# A nanobody against dynein light chain

The target is dynein light chain from Strongyloidea.

Target sequence: MNFASRRKMSARRRESRRWRDPLEKALRPENILLKETNASKAKASDAILLLGRAIEECGIENEIATFLKKKFDEKHGDTWQCIVGRNFGMHLDCVEFIHMYISKISILLFRC

Starting nanobody, numbered sequentially rather than by an antibody scheme: QVQLVESGGGLVQAGGSLRLSCTASGYTSSIEVMAWYRQAPGKERELVAAIYRQGVETYADSVKGRFTISRDNTKNTVSLQMDSLKPEDTAVYYCNAGTLDRATGLAEHFWGQGTQVTVSS

In silico complex, binder last:
């Protein structure tokens, strides 16, 4: 991503907070919900705050997933995985997971 | 269909303390998160602290260690204990509740009218 493209996206998000798609109006950090987790409260709190940053800094779902996974690997060690999407089924045997929700988007951050 | 009533704002000297309170009424069983936001004149509204149904708490970096959010589910009340107050904490503080209807997936947010906190130096 080049410097000019990043600057325009950042300015546009801050300046015009006017979302054209009703779903995009709900893509704000204050709209994050915690659905379920078996992780510690500290890790869950970190995940919620990082998702808020990811929503403001990233433009698409796989950028959000990459951002969360990389930040969690850095802070909490080991190999974390992250799935971001709307409607998906899953079955995972995981040591730890944090399942978050914003509007119709589901975010699963997990470690096996 | 959730109503929020805030109280506890006022004027306090730097270094002092205040306790804000917010009581929710209406369809409160669907509340998943309660939070405090603040907005100073000419600035964007910012999250101060939130508490989730599962007991998870989040804090803005600028208030960590000084502010404590707590929730009394019996009274559907969230409180914000604000200690070591600084002039930069001066703002209108808003209570917010986020709801999720798990049958329909509908998520909504409700806002209080705000309470002024002024910290004099």
């Amino acid at each position: 991503m080049n410097f000019a493209s990043r600057r325009k996206m950042s300015a546009r998000r801050r300046e015009s907070r006017r979302w054209r798609d009703p779903l995009e109006k709900a893509l704000r950090p204050e709209n994050i919900l915690l659905k379920e987790t078996n992780a510690s409260k500290a890790k869950a709190s970190d995940a919620i705050l990082l998702l808020g940053r990811a929503i403001e800094e990233c433009g698409i779902e796989n950028e959000i997933a990459t951002f969360l996974k990389k930040k969690f690997d850095e802070k909490h060690g080991d190999t974390w995985q992250c799935i971001v999407g709307r409607n998906f089924g899953m079955h995972l045997d995981c040591v730890e997971f944090i399942h978050m929700y914003i509007s119709k988007i589901s975010i699963l951050l997990f470690r096996c | 269909q959730v109503q929020l009533v805030e109280s506890g704002g006022g004027l306090v000297q730097a270094g002092g303390s205040l306790r804000l309170s917010c009581t929710a009424s209406g369809y409160t069983s669907s509340i998943e998160v309660m939070a405090w936001y603040r907005q100073a004149p000419g600035k964007e509204r910012e999250l101060v602290a939130a508490i989730y149904r599962q007991g998870v708490e989040t804090y803005a970096d600028s208030v960590k260690g000084r502010f404590t959010i707590s929730r009394d589910n019996t009274k559907n009340t969230v409180s914000l204990q604000m200690d070591s107050l600084k002039p930069e904490d001066t703002a209108v503080y808003y209570c917010n509740a986020g709801t999720l209807d798990r049958a329909t997936g509908l998520a909504e947010h409700f806002w209080g009218q705000g309470t002024q906190v002024t910290v004099s130096s």

Every structure and binding outcome here comes from computation, not from experiment.

## The CDR2 loop

Suppose the binder carries Gly55→Tyr. Is it predicted to become a poorer binder?

Result: Yes, a much poorer one in the prediction. Gly55, in CDR2, only grazes target Lys41, and with tyrosine the complex cannot be modelled reliably. A large ring may not fit where there was no side chain. The starting sequence remains the working design.

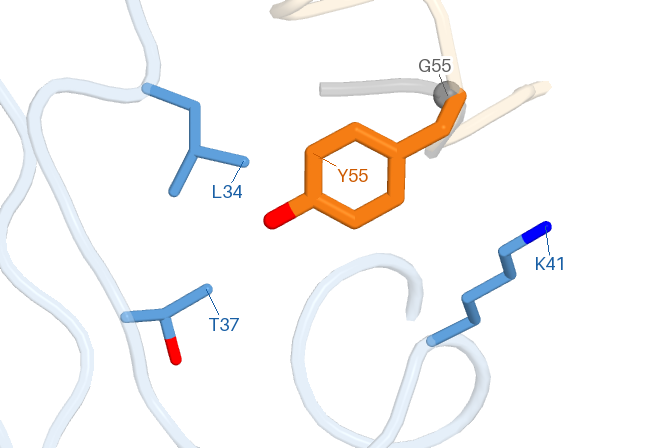
Gly55→Tyr near target Leu34, Thr37 and Lys41, with the old side chain gray, the new one orange and target residues blue. Only one of the repeated predictions is pictured each time, with dashes for its possible hydrogen bonds; a bond that most other predictions lack is treated as absent in the text.

What's the predicted binding verdict on Glu57→Arg?

Result: Unfavorable, with weaker binding expected. Either residue hydrogen-bonds to target Ser45 through its own backbone, and binder Val33 gains contact with target Leu33. These contacts don't explain the loss, though the reversed charge may matter. Glu57 stays.

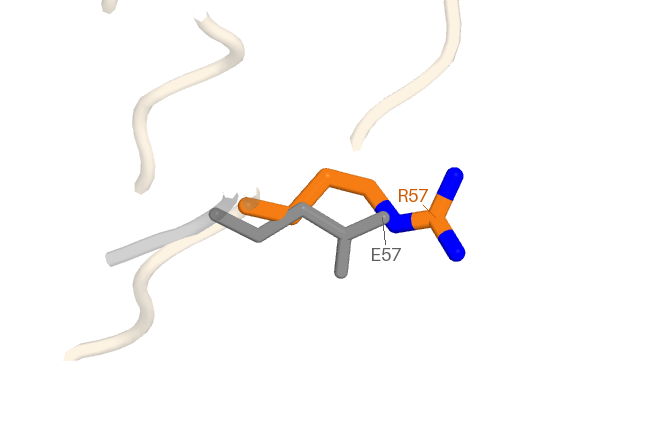
Glu57→Arg, with no target residue close enough to be drawn.

How does the Gly55→Asp design bind compared with the working design?

Result: It is predicted to bind more tightly. Aspartate, like glycine, only brushes target Lys41, while binder His109 loses its hydrogen bond to the backbone of target Glu30. A negative charge near the lysine could help, but no salt bridge appears. This becomes the working design.

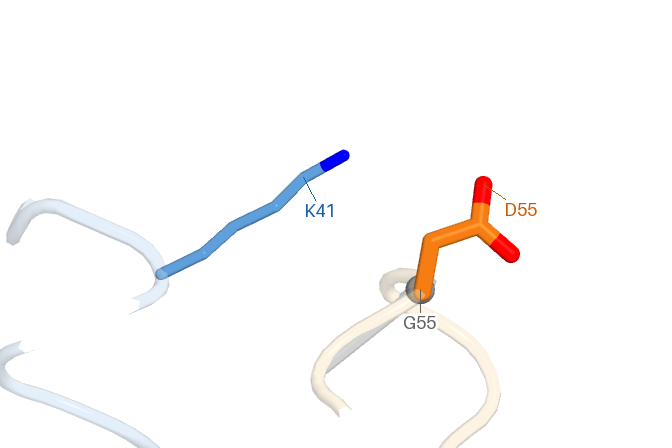
Gly55→Asp beside target Lys41.

What does Gln54→Val + Glu57→Asp do to the interaction?

Result: It loosens the modelled interaction greatly, leaving no dependable placement for the binder. Gln54 lay against target Leu34 and hydrogen-bonded to the backbone of Leu34 and Lys35, which a valine side chain cannot do. That is a plausible cause, but residue 57, the partner of target Ser45, changes too. Neither replacement is kept.

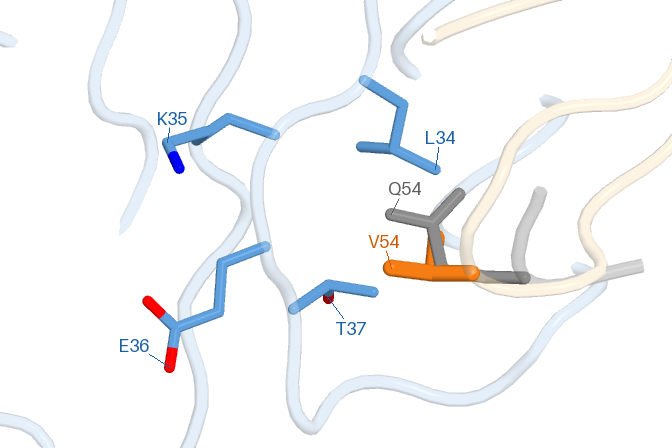
Gln54→Val by target Leu34, Lys35, Glu36 and Thr37.

## CDR2 and CDR3 along the target's strands

Does the Tyr52→Gln + Gly105→Ser design bind less well than the working design?

Result: No, about as well, by prediction. Gln52 keeps the tyrosine's contacts with target Leu33, Leu34 and Ile48 and adds hydrogen bonds to the backbone of target Ile32 and Leu34. In CDR3, Ser105 meets target Tyr101, where glycine had no lasting contact. Elsewhere, binder Arg45 loses its salt bridge to target Glu30. Gains and losses may cancel, and the pair is set aside.

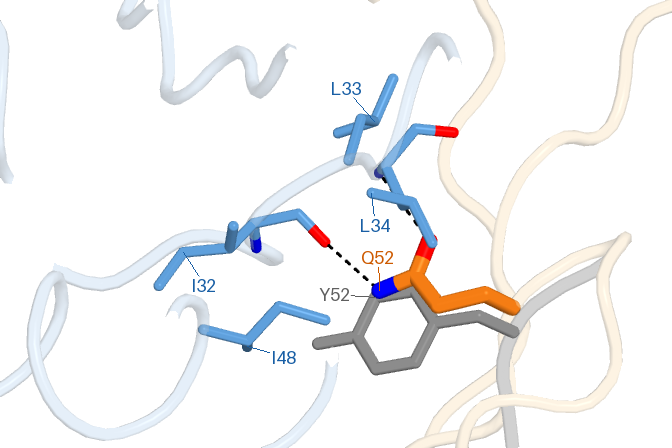
Tyr52→Gln among target Ile32, Leu33, Leu34 and Ile48.

Would Leu106→Asn be a gain or a loss for binding?

Result: A large predicted loss. Leu106, in CDR3, makes only glancing contact with target Lys104, whereas asparagine hydrogen-bonds to it. The contacts don't account for the drop; perhaps leucine helps hold the loop's shape. A new hydrogen bond is no guarantee of improvement, and Leu106 stays.

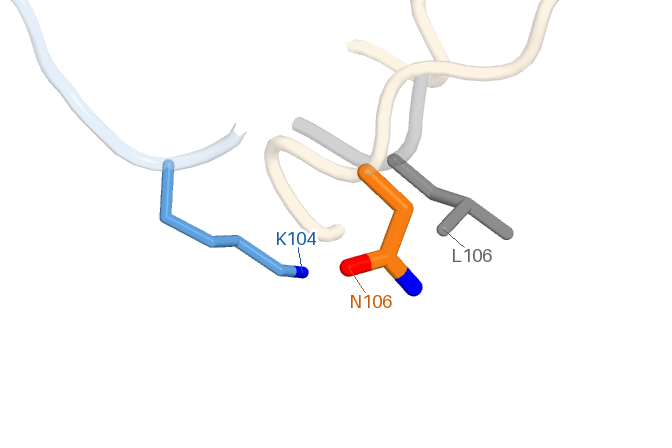
Leu106→Asn next to target Lys104.

If the binder carries Gly98→Gln, is it expected to bind more poorly?

Result: No, it is expected to bind better. Gly98, in CDR3, scarcely reaches target Leu33. Glutamine rests against that leucine and hydrogen-bonds to the backbone of target Glu30, probably filling unused space. The gain comes even though binder Arg45 loses its salt bridge to Glu30. Gln98 joins Asp55 in the working design.

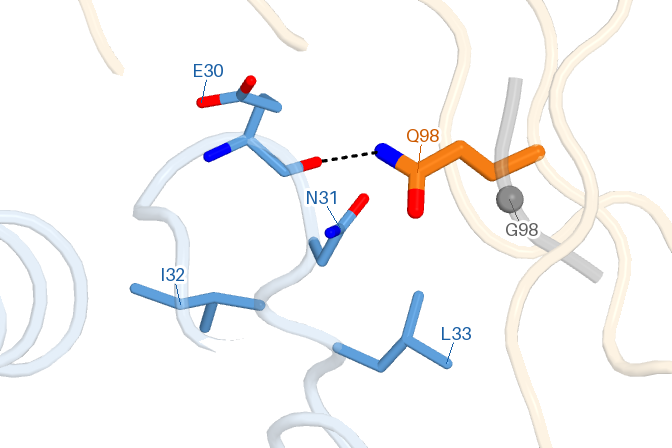
Gly98→Gln along target Glu30, Asn31, Ile32 and Leu33.

What's the binding verdict on the reversal Asp55→Gly?

Result: Indifferent, with no real change predicted. Both residues just skim target Lys41, and binder Tyr52 gains a hydrogen bond to the backbone of target Ile32. The aspartate's earlier advantage is not evident with Gln98 present, so it may be modest or depend on context. Asp55 is retained.

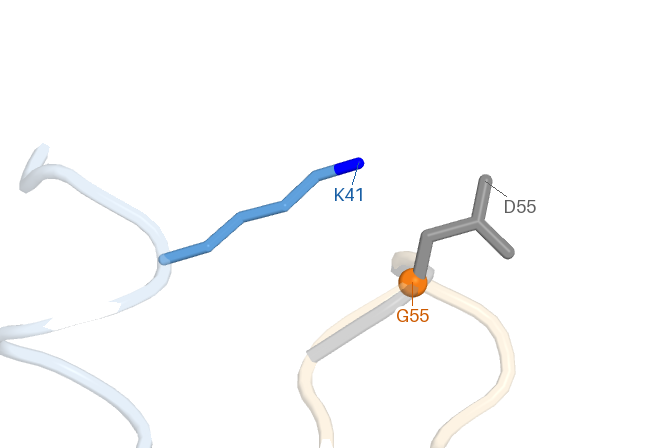
Asp55→Gly beside target Lys41.

## CDR2 between helix and strand

How does the Asp55→Ser + Thr58→Ala design compare with the working design?

Result: It is modelled to bind far more weakly. Ser55 remains at the fringe of target Lys41. Thr58 sat against Ser45, Ile48 and Leu49 on the target's helix, but alanine reaches only Leu49. That lost coverage is the likelier cause, although neither replacement is tested alone. Both are dropped.

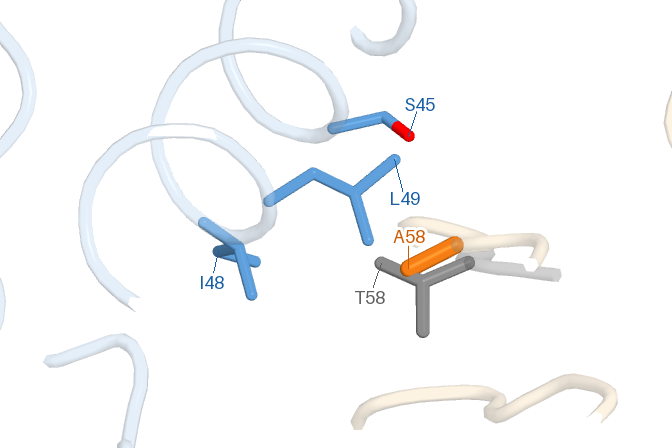
Thr58→Ala facing target Ser45, Ile48 and Leu49.

What does Tyr52→Ile do to the interaction?

Result: It sharply loosens the predicted interaction, and no trustworthy bound arrangement emerges. Tyr52 spans target Leu34 and Ile48. Isoleucine is hydrophobic like them, yet glutamine was tolerated here alongside Ser105. The site may need reach and a polar end, which tyrosine and glutamine share. Tyr52 stays.

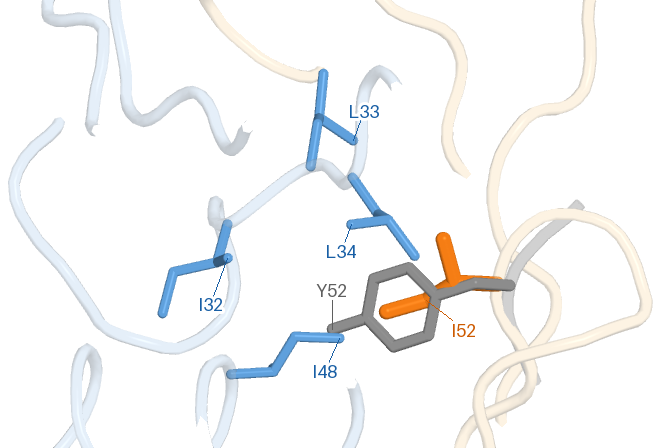
Tyr52→Ile, laid onto the earlier design's pose, among target Ile32, Leu33, Leu34 and Ile48.

Does the Tyr52→Leu + Asp55→Asn design bind less well than the working design?

Result: Yes, far less well by prediction, with the binder's position again uncertain. The design gives up the ring lying against target Leu34 and Ile48 and the negative charge near target Lys41. Leucine may share isoleucine's shortcoming, but Asn55 could also contribute. Neither is carried forward.

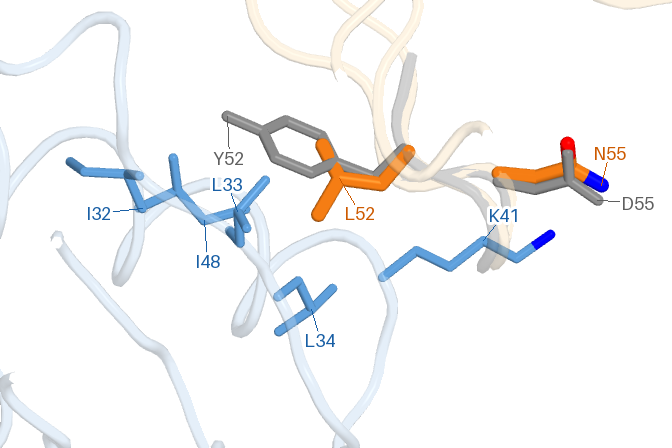
Tyr52→Leu + Asp55→Asn, laid onto the earlier design's pose, with target Ile32, Leu33, Leu34, Lys41 and Ile48.

## Binder positions 53 and 98

Would Arg53→Trp be a gain or a loss?

Result: Neither, in the prediction. Arg53, in CDR2, lightly touches target Leu34 and Lys35, while tryptophan settles against Leu34. Tolerance of so different a side chain suggests that this position contributes little. The working design is unchanged.

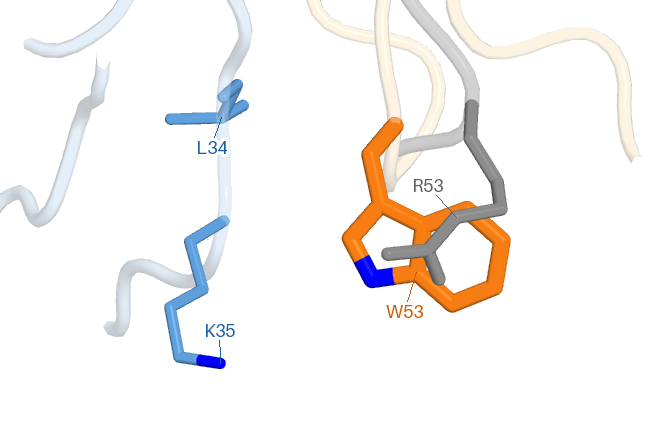
Arg53→Trp near target Leu34 and Lys35.

Suppose Arg53→Lys + Gln98→Arg is present. Does the nanobody become a poorer binder?

Result: No, a better one, as computed. Arg98 keeps glutamine's contact with target Leu33 and its hydrogen bond to the Glu30 backbone. It also bonds to the backbone of target Ile32 and lies along Glu30 and Asn31. Lys53 sits near the like charge of target Lys35, hardly an obvious benefit. Elsewhere, binder Gln54 meets target Thr37, and the backbone of binder Gly105 bonds to target Tyr101.

Arginine's length and hydrogen-bond donors make it the more plausible contributor, but its effect is not isolated. Both replacements enter the working design.

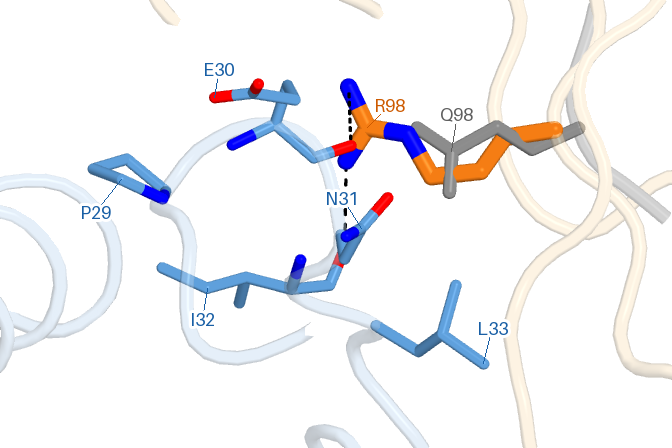
Gln98→Arg along target Pro29, Glu30, Asn31, Ile32 and Leu33.

What's the binding verdict on Arg98→Lys?

Result: Indifferent, with predicted binding about the same. Lysine still rests on target Glu30 but loses arginine's hydrogen bonds to the target backbone and its contacts with Asn31 and Leu33. Those extra contacts therefore seem dispensable; a long, positive side chain near Glu30 may be enough. Arg98 stays.

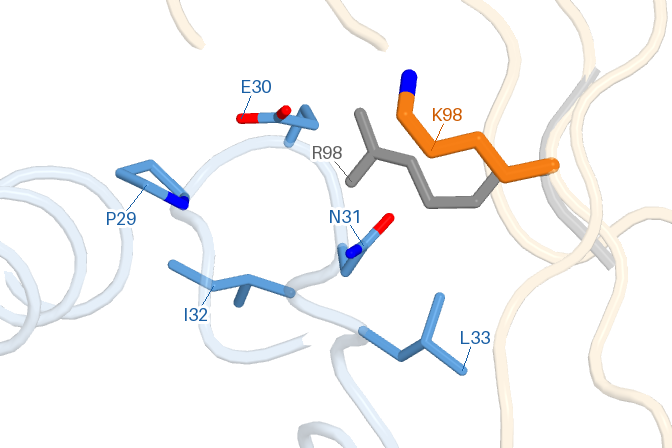
Arg98→Lys along target Pro29, Glu30, Asn31, Ile32 and Leu33.

How does the Lys53→Met design bind compared with the working design?

Result: It is expected to bind much as the working design does. Methionine removes the like-charge pairing with target Lys35 and only grazes target Leu34, while binder Gln54 stops resting on target Thr37. Position 53 again looks permissive, and Lys53 is retained.

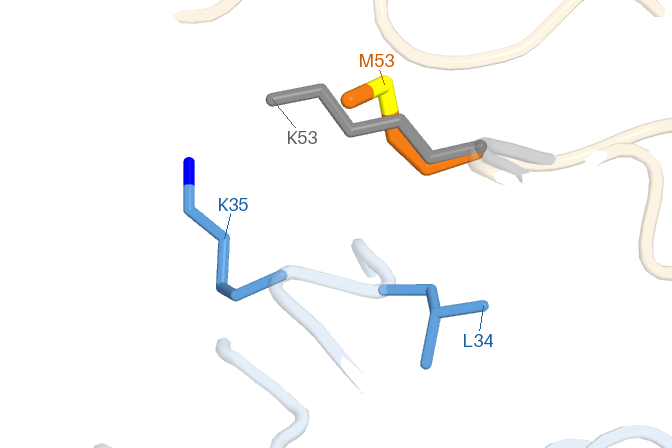
Lys53→Met near target Leu34 and Lys35.

## The target's helix and its Glu30 loop

What does Thr58→Ile do to the interaction?

Result: It loosens the interaction in the model. Isoleucine touches the same target residues as threonine: Ser45, Ile48 and Leu49. However, binder Gln54 loses its hold on target Thr37 and bonds to the backbone of target Leu34 instead, while binder Tyr52 gains contacts with target Ile32 and Leu33. The larger side chain may nudge CDR2 into a less favorable position. Thr58 stays.

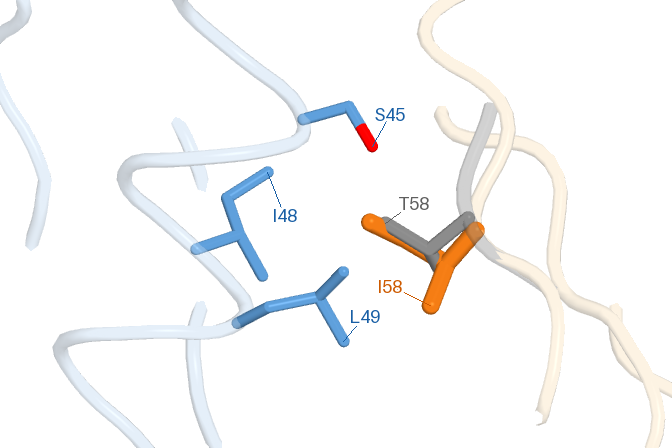
Thr58→Ile facing target Ser45, Ile48 and Leu49.

Does the His109→Leu design bind less well than the working design?

Result: Yes, it is predicted to bind less well. His109, in CDR3, leans on target Glu30 and hydrogen-bonds to its backbone and to target Asn31. Leucine cannot form those bonds and hardly reaches either residue, so this polar loop probably prefers a polar partner. Binder Val56 and Leu100 also lose contact with target Lys41 and Tyr101, respectively. His109 is kept.

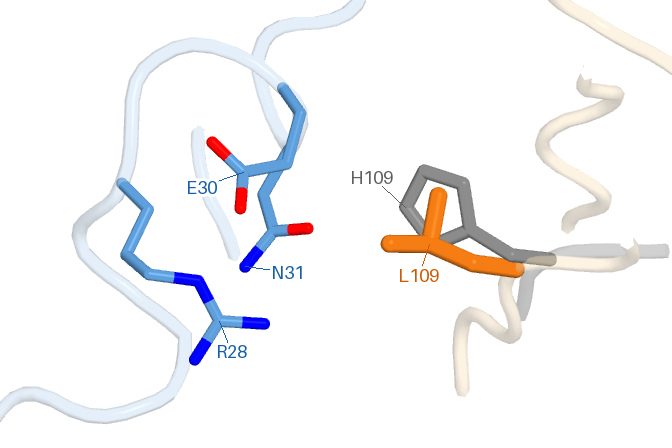
His109→Leu by target Arg28, Glu30 and Asn31.

Would Ala107→Val be a gain or a loss?

Result: Neither, by prediction. Ala107, in CDR3, rests against target Asn31. Valine keeps that contact and reaches target Leu33, but binder Arg98 loses touch with Asn31, perhaps an even trade. Ala107 stays.

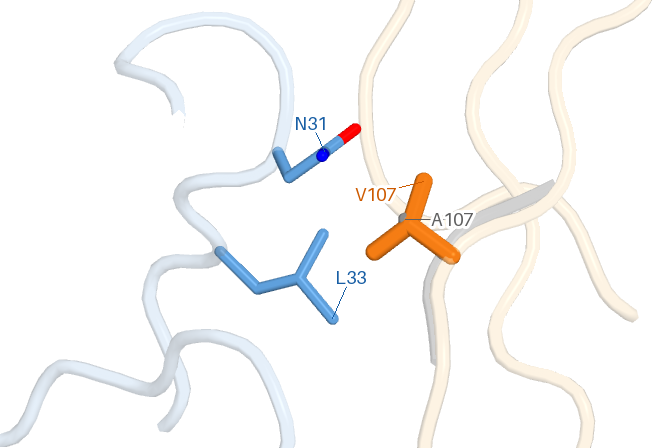
Ala107→Val beside target Asn31 and Leu33.

## What the target wants from a binder

The best design carries Arg53→Lys + Gly55→Asp + Gly98→Arg. It is predicted to bind far better than the starting nanobody, and its interface is modelled with confidence.

Final sequence: QVQLVESGGGLVQAGGSLRLSCTASGYTSSIEVMAWYRQAPGKERELVAAIYKQDVETYADSVKGRFTISRDNTKNTVSLQMDSLKPEDTAVYYCNARTLDRATGLAEHFWGQGTQVTVSS

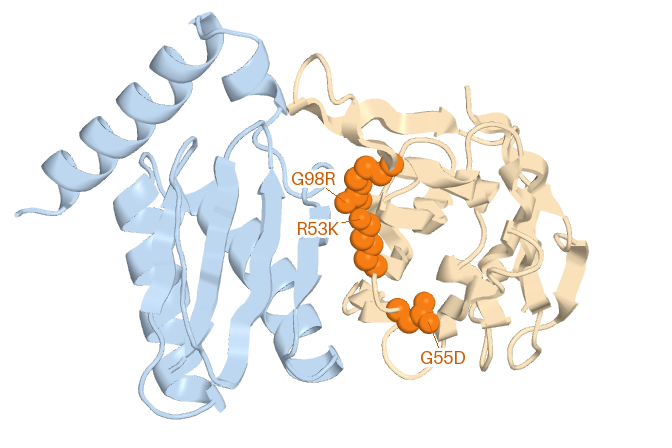
The final complex, with the target pale blue, the binder pale orange and side chains that differ from the start as orange spheres.

In CDR2, the predictions favor a long side chain with a polar end at 52, such as tyrosine, against target Leu34 and Ile48. They favor threonine at 58, against the helix at Ser45, Ile48 and Leu49. Binder Gln54 bonds to the target's strand and Val56 lies between strand and helix, although neither is changed alone. Position 55 suits aspartate or glycine, while 53 accepts varied side chains.

In CDR3, they favor a long polar or positive residue at 98, reaching the stretch from target Glu30 to Leu33, and a hydrogen-bonding histidine at 109 for target Glu30 and Asn31. Position 106 prefers leucine to asparagine, and 107 takes alanine or valine.

The predictions argue against a bulky ring at 55, arginine at 57, and aliphatic replacements at 52, 58 or 109. Extra contacts alone do not reliably improve predicted binding to this target.